Shaping a nanobody against a Leptospira Fic domain protein

Our target was the Fic domain toxin component of a toxin-antitoxin system from Leptospira interrogans, or this portion of it: MNQKLFQSIEGKKKELDRLRPLSKSILEKLREQFFLEWTYNSNAIEGNTLSLHETDLVLRQGITIGNKSLREHFEVLNHKEGIDFIENTIKKKKIFPSI

Our starting binder was a nanobody of 117 residues: EVQLVESGGGLVQPGRSLTLSCAASGFAVSISLMGWYRQAPGKQRELVAAIGKDNTDYADSVKGRFTISRDNAKNSIYLQMNSLRPEDTALYYCAAIVKRGTLRLYWGQGTQVTVSS

Here is the predicted structure of the unmutated complex.
């Protein structure tokens, strides 16, 4: 690839990055943190002993926490699934999927 | 594609036994966290038993009566239910935690267990 073509491609990439909605990326990170905290707090109220960090490891990394029960791992994923179901129902009402 | 297919439910008298089976496809049961949930009418779905690589866990209400097990050759898990009580009446679901990029929880369609005199 010659230098002129590479510079053109790099220029197009920079222009595209400027046009991306910065609030979308920030909102997605905030949404992920909110759902993590919601899952942790709901489970903690019900007696689940996984910490916020351990909850994050189970949800994001698929890691079994060695000194915690299998039940507590299932509770984390089950609550996250419930939250995802509620969120998707709300999104369907705000989105008009008929094409 | 991940699939979980339960079988073995039915109508039984109190004090009798049943064995539930869950056949898995699309992943290996040997390397997954798996379990049995149940949902009685008007109640929330609850975890009954879970099996990992080297351990098991049970709800207090079923300890000593129910046994979860795994057969890697058949890629299946089982729930042996002894000394059944009317309060064990529920729709029983197989569940699996499988890594598909992120961790995902998969469900079977359920098999009905009815304990009635």
């Amino acid at each position: 690839m010659n230098q002129k073509l590479f510079q053109s491609i790099e220029g197009k990439k920079k222009e595209l990055d400027r046009l991306r909605p910065l609030s979308k990326s920030i909102l997605e990170k905030l949404r992920e943190q909110f759902f993590l905290e919601w899952t942790y707090n709901s489970n903690a109220i019900e007696g689940n002993t996984l910490s916020l960090h351990e909850t994050d490891l189970v949800l994001r990394q698929g890691i079994t926490i060695g000194n915690k029960s299998l039940r507590e791992h299932f509770e984390v994923l089950n609550h996250k699934e419930g939250i995802d179901f509620i969120e998707n129902t709300i999104k369907k009402k705000k989105i008009f999927p008929s094409i | 594609e991940v699939q979980l297919v339960e079988s073995g439910g039915g109508l039984v008298q109190p004090g009798r036994s049943l064995t539930l089976s869950c056949a898995a496809s699309g992943f290996a049961v040997s390397i997954s966290l798996m379990g049995w949930y149940r949902q009685a009418p008007g109640k929330q779905r609850e975890l009954v038993a879970a099996i990992g690589k080297d351990n098991t866990d049970y709800a207090d209400s079923v300890k000593g009566r129910f046994t979860i097990s795994r057969d890697n050759a058949k890629n299946s898990i089982y729930l042996q239910m002894n000394s059944l009580r009317p309060e064990d009446t529920a729709l029983y679901y197989c569940a699996a935690i499988v890594k598909r990029g992120t961790l995902r929880l998969y469900w079977g369609q359920g098999t009905q267990v009815t304990v009635s005199s």

The site ran from the target's helical V58 to Q61, through loop residues G62, T64 and S69, to a helical surface where hydrophobic L70, F74 and L77 lay among polar R71, H73, N78, K80 and E81. Numbering is sequential along each chain and follows no antibody scheme. Nothing was measured at the bench; all structures and effects on binding were computed. Each mutant was built on the best design so far, the baseline, and compared with it.

We began with A50W in the binder's CDR2. The starting nanobody could not be placed reliably on the target, so A50 had no assignable contacts. Predicted binding deteriorated versus the baseline. Tryptophan adds considerable bulk, but the mutant's placement was also uncertain, so we could not point to a clash.

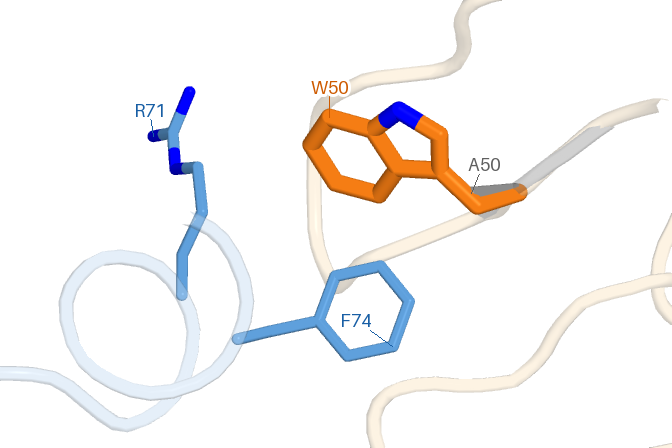
A50W is shown near target R71 and F74, with the old binder overlaid on the new pose, the old side chain gray, the new one orange and target residues blue. In every panel, a dashed line is a polar contact in that particular model; some don't hold up in repeat predictions, and the text doesn't count them.

Next came N55L in CDR2 with L105I in CDR3, neither position having known partners. Introducing the pair decreased predicted affinity. No dependable pose emerged, and the loss of an amide could not be separated from the change in branching.

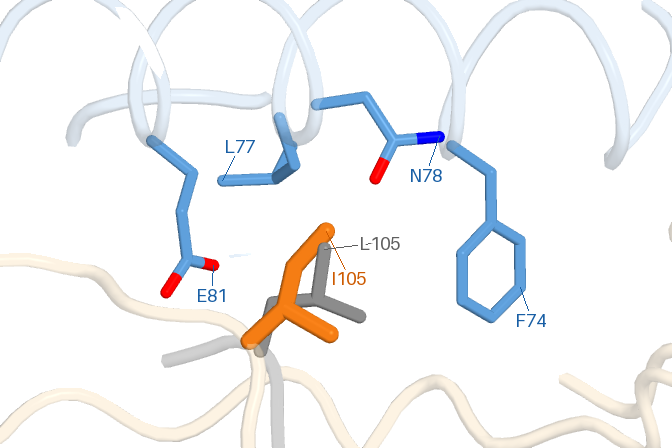
L105I is shown with target F74, L77, N78 and E81.

A59T gave a hydroxyl group to a CDR2 position whose contacts were unknown. By the model's reckoning, this mutant was about as good a binder as the baseline. Its placement stayed unresolved, and alanine was retained.

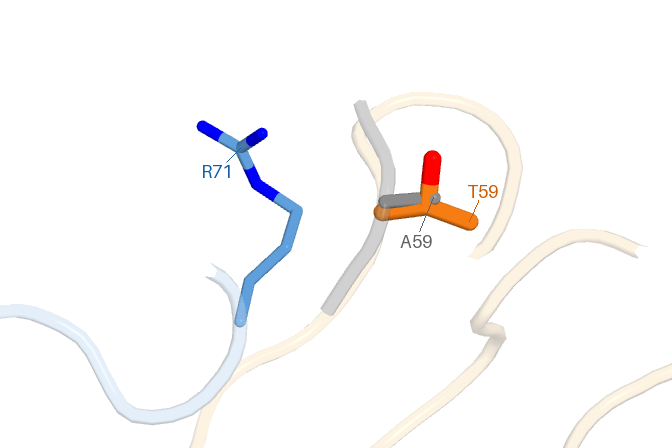
A59T appears beside target R71.

L105D put a negative charge in place of the CDR3 leucine. Seemingly, the mutant's computed affinity was lower than the baseline's. Losing a hydrophobic side chain may have mattered, though there were no trustworthy contacts to support that.

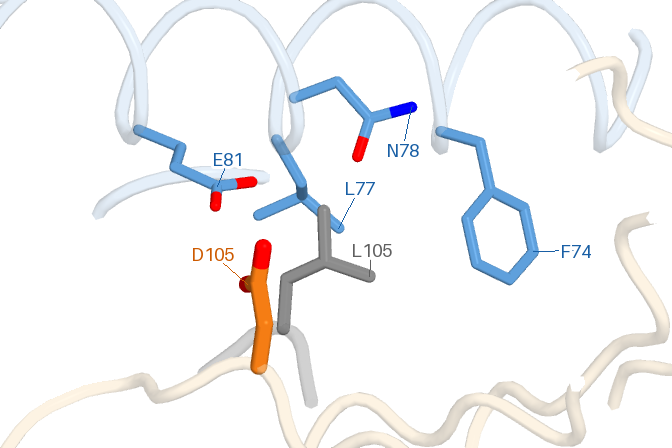
L105D is drawn with target F74, L77, N78 and E81.

L33V shortened a leucine in CDR1, while L105F made the one in CDR3 aromatic. With both, modelled binding deteriorated. We still had no clear pose and could blame neither substitution alone.

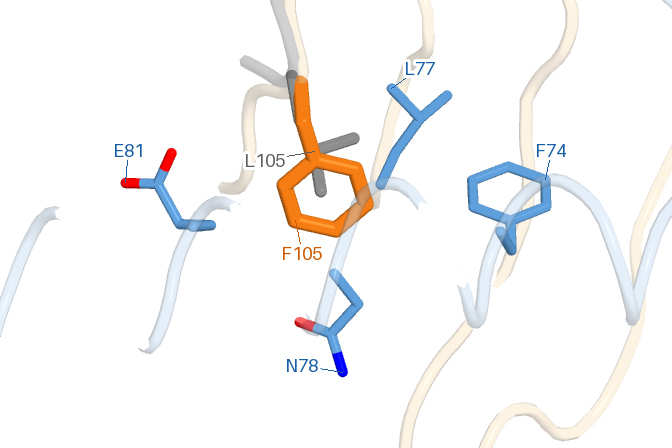
L105F appears with target F74, L77, N78 and E81.

T56M replaced a small polar CDR2 residue with a long, flexible one. Introducing it left predicted affinity essentially unchanged. The binder's orientation remained uncertain, and the substitution was set aside.

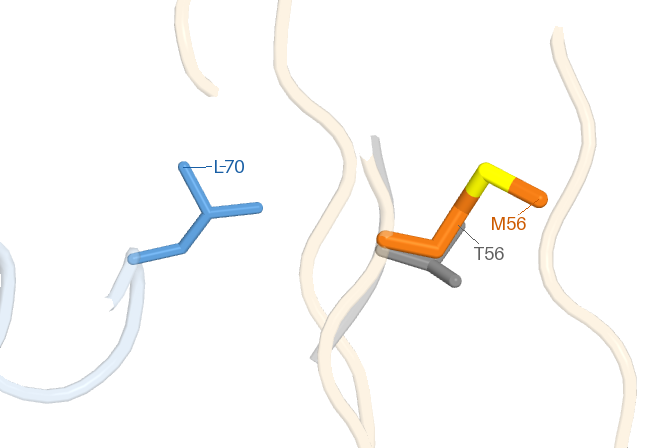
T56M is shown near target L70.

At the same position, T56I kept threonine's branching but removed its hydroxyl. The model rated this mutant about level with the baseline, again without a settled pose. Position 56 seemed indifferent to either hydrophobic replacement, and threonine stayed.

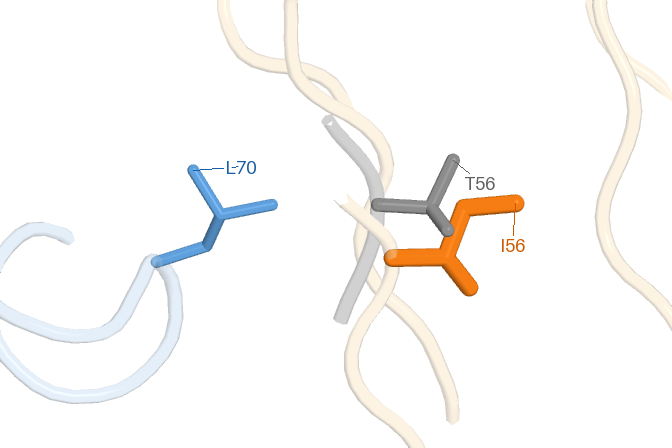
T56I is drawn beside target L70.

D57T removed the charge from the next CDR2 residue, whose partners were likewise unknown. The predicted affinity appeared lower than the baseline's. Perhaps the acidic group was useful, although no reliable structure showed how.

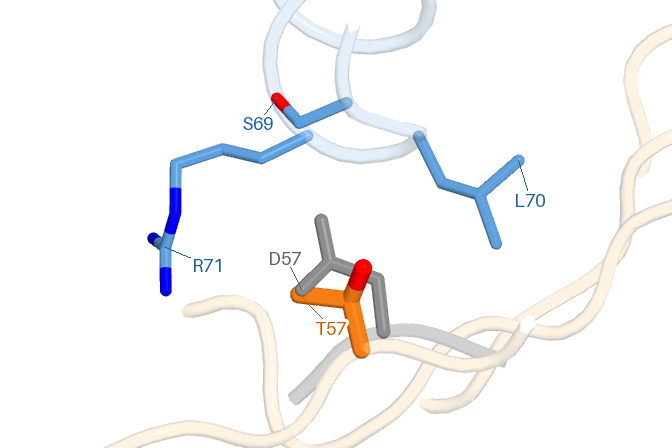
D57T appears with target S69, L70 and R71.

I51M exchanged a branched hydrophobic side chain in CDR2 for an unbranched one. Computed binding held roughly steady. The extra flexibility brought no definite pose, and isoleucine remained.

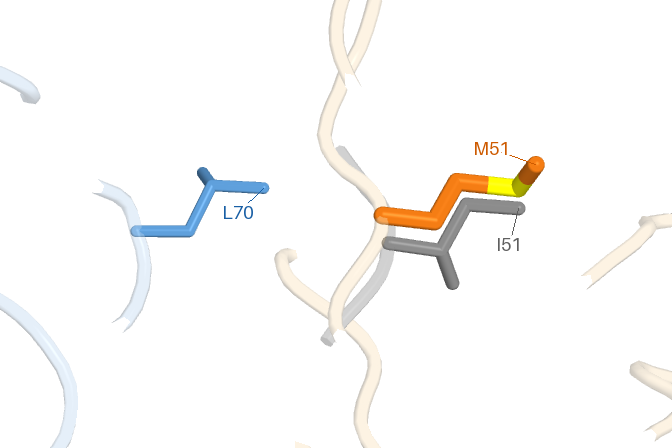
I51M is shown with target L70.

In CDR3, K99T traded a long, positively charged side chain for a short, neutral one. Introducing it decreased the expected affinity. With the placement unresolved, contacts offered no explanation.

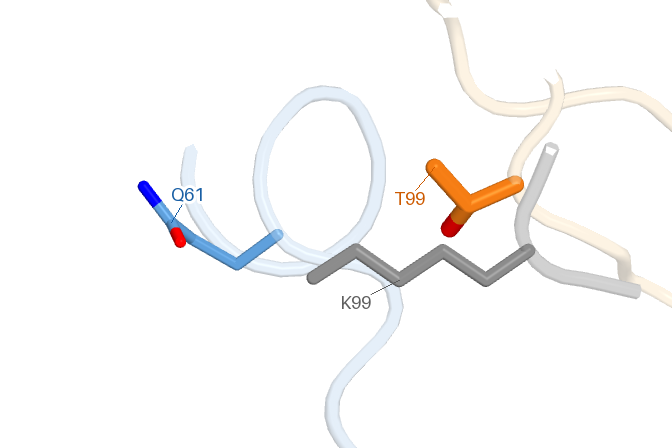
K99T is drawn near target Q61.

M34V put a smaller, branched residue into CDR1. By the model's reckoning, the mutant bound about as well as the baseline. It too lacked a credible pose, so the starting sequence remained our baseline.

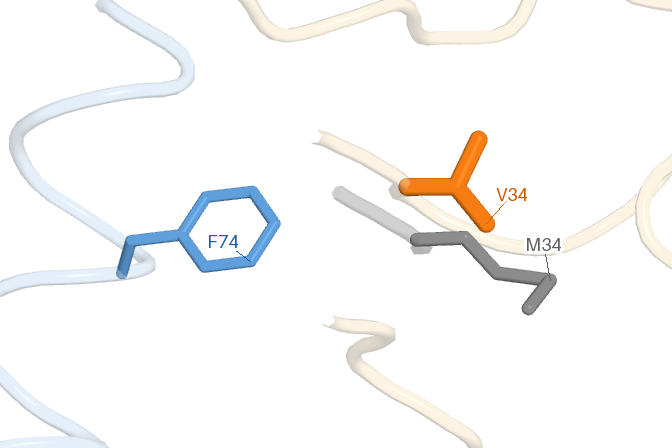
M34V appears with target F74.

D57E lengthened the CDR2 aspartate, which had no assignable contacts, by one methylene group. Seemingly, the predicted affinity was higher, and this mutant became the baseline. The nanobody now had a credible pose, with its E57 resting against target S69 and L70 and hydrogen bonding to the backbone of L70 and R71. Backbone NH groups at the start of a helix often lack partners and suit a carboxylate. Glutamate probably supplied both charge and reach, whereas aspartate was too short and threonine offered neither.

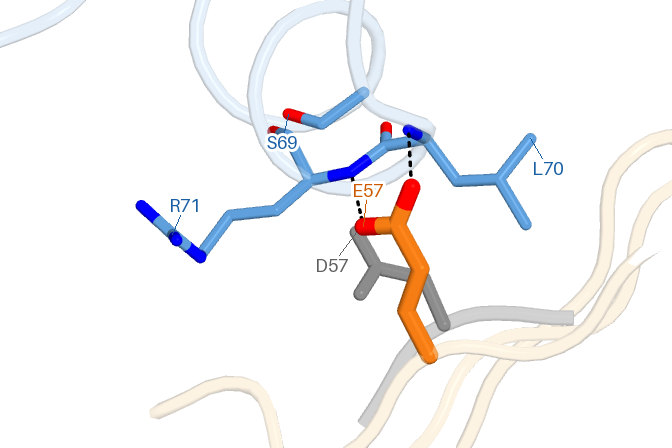
D57E is shown with target S69, L70 and R71.

The next mutant combined G52V in CDR2 with L105F in CDR3. The binder's G52 had just grazed target L70, while its L105 lay against target F74, L77 and N78. Predicted binding deteriorated sharply, and the binder could no longer be placed reliably. Valine may have crowded a spot suited to glycine, or phenylalanine may have been too large against the helix. Neither was tested alone, and both were dropped.

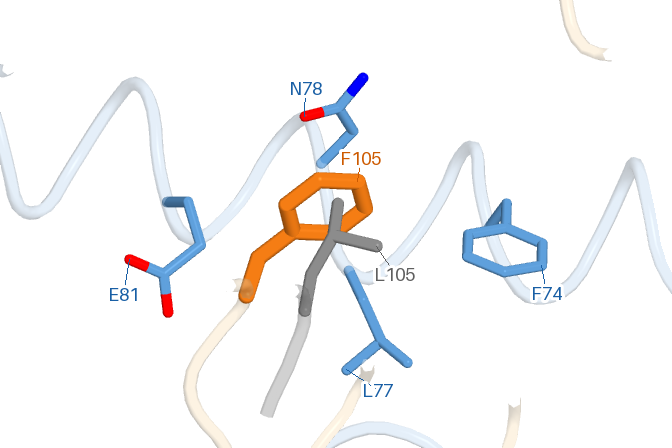
L105F is drawn beside target F74, L77, N78 and E81.

R100G and L103I came together in CDR3. The binder's R100 had made no consistent contact, while its L103 touched target V58, G62 and L77. Introducing the pair increased predicted affinity, and both entered the baseline. G100 also had no lasting partner, but I103 now met target L59 and Q61 instead of V58, keeping G62 and L77. Isoleucine may have fitted this patch better, or glycine may have let the loop turn more easily; we could not divide the credit.

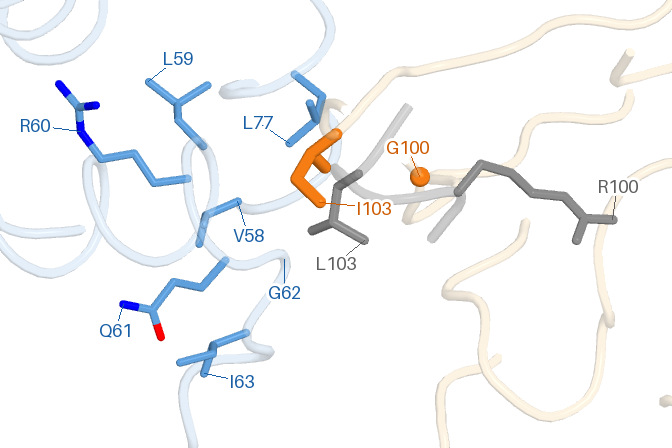
L103I and R100G are shown with target V58 through I63 and L77.

I103V then trimmed a carbon from the isoleucine lying against target L59, Q61, G62 and L77. By the model's reckoning, this was a stronger binder, and it became the baseline. Valine kept the contacts with L59, Q61 and G62 but gave up L77. A lost contact hardly explains a gain, though a compact branched residue may have sat more comfortably where the target's helix gives way to a loop.

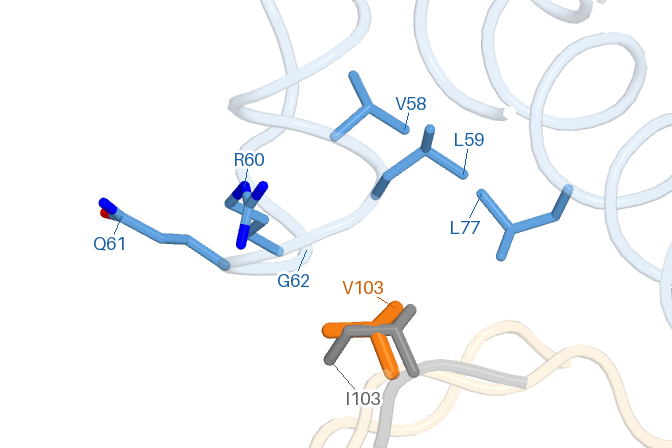
I103V appears with target V58 through G62 and L77.

K99P replaced the CDR3 lysine that rested on target G62. The computed affinity appeared higher, and proline was carried forward. P99 itself only brushed target Q61 and G62, but contacts formed elsewhere. In the binder's framework, Y37 gained a hydrogen bond to target N78 and R45 a salt bridge to target E81, while binder I97 settled against target G62. Threonine had fared worse here, albeit on an earlier baseline, so simply removing lysine seemed an unlikely explanation. More plausibly, proline's ring held CDR3 in a shape that seated the whole binding face better.

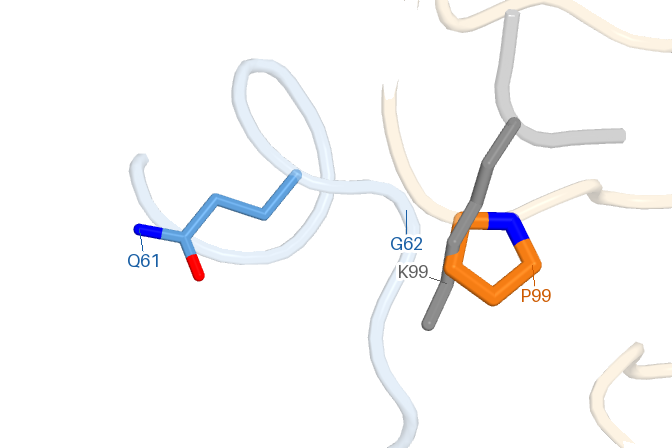
K99P is drawn with target Q61 and G62.

V98N put a polar amide in place of the neighboring CDR3 valine, which lightly touched target Q61 and G62. Predicted binding deteriorated, so valine stayed. N98 found no regular partner. Although binder P99 now pressed on target G62, binder I97 lost its contact with target H73, and binder G100 lost a backbone hydrogen bond to target Q61. Valine had probably helped by supporting the loop's shape.

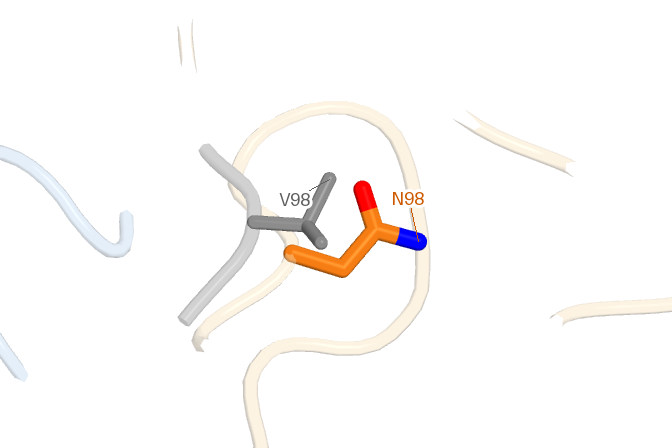
V98N is shown with no target residue close enough to be drawn.

The best design overall therefore carried D57E, K99P, R100G and L103V relative to the start. Its predicted binding was far better than the original's, and its interface was modelled with moderate confidence.

Its sequence was: EVQLVESGGGLVQPGRSLTLSCAASGFAVSISLMGWYRQAPGKQRELVAAIGKDNTEYADSVKGRFTISRDNAKNSIYLQMNSLRPEDTALYYCAAIVPGGTVRLYWGQGTQVTVSS

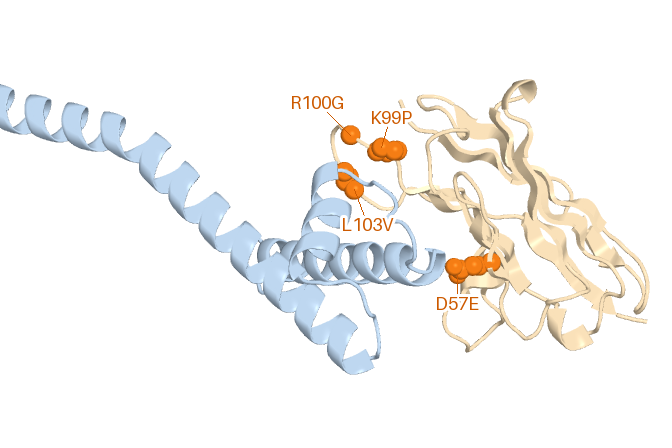
The final complex is shown with the target pale blue, the binder pale orange and the side chains that differ from the start as orange spheres.

So what did this target want from a binder? The predictions favored glutamate at binder position 57, able to reach the backbone of target L70 and R71. They favored largely hydrophobic cover for target L70, H73, F74 and L77, shared among binder L33, Y37, L47, A50, I97 and L105, with N55 also against target L70. Polar contacts came from the framework too, with binder Y37 hydrogen bonding to target N78, and binder R45 and W107 engaging target E81.

Around target L59, Q61 and G62, the predictions favored a CDR3 with valine at 98, proline at 99, a compact valine at 103 and glycine at 100, whose backbone bonded to that of target Q61. They argued against tryptophan at binder position 50, threonine at 57 or 99, asparagine at 98, aspartate at 105 and, above all, adding bulk at 52 and 105 together.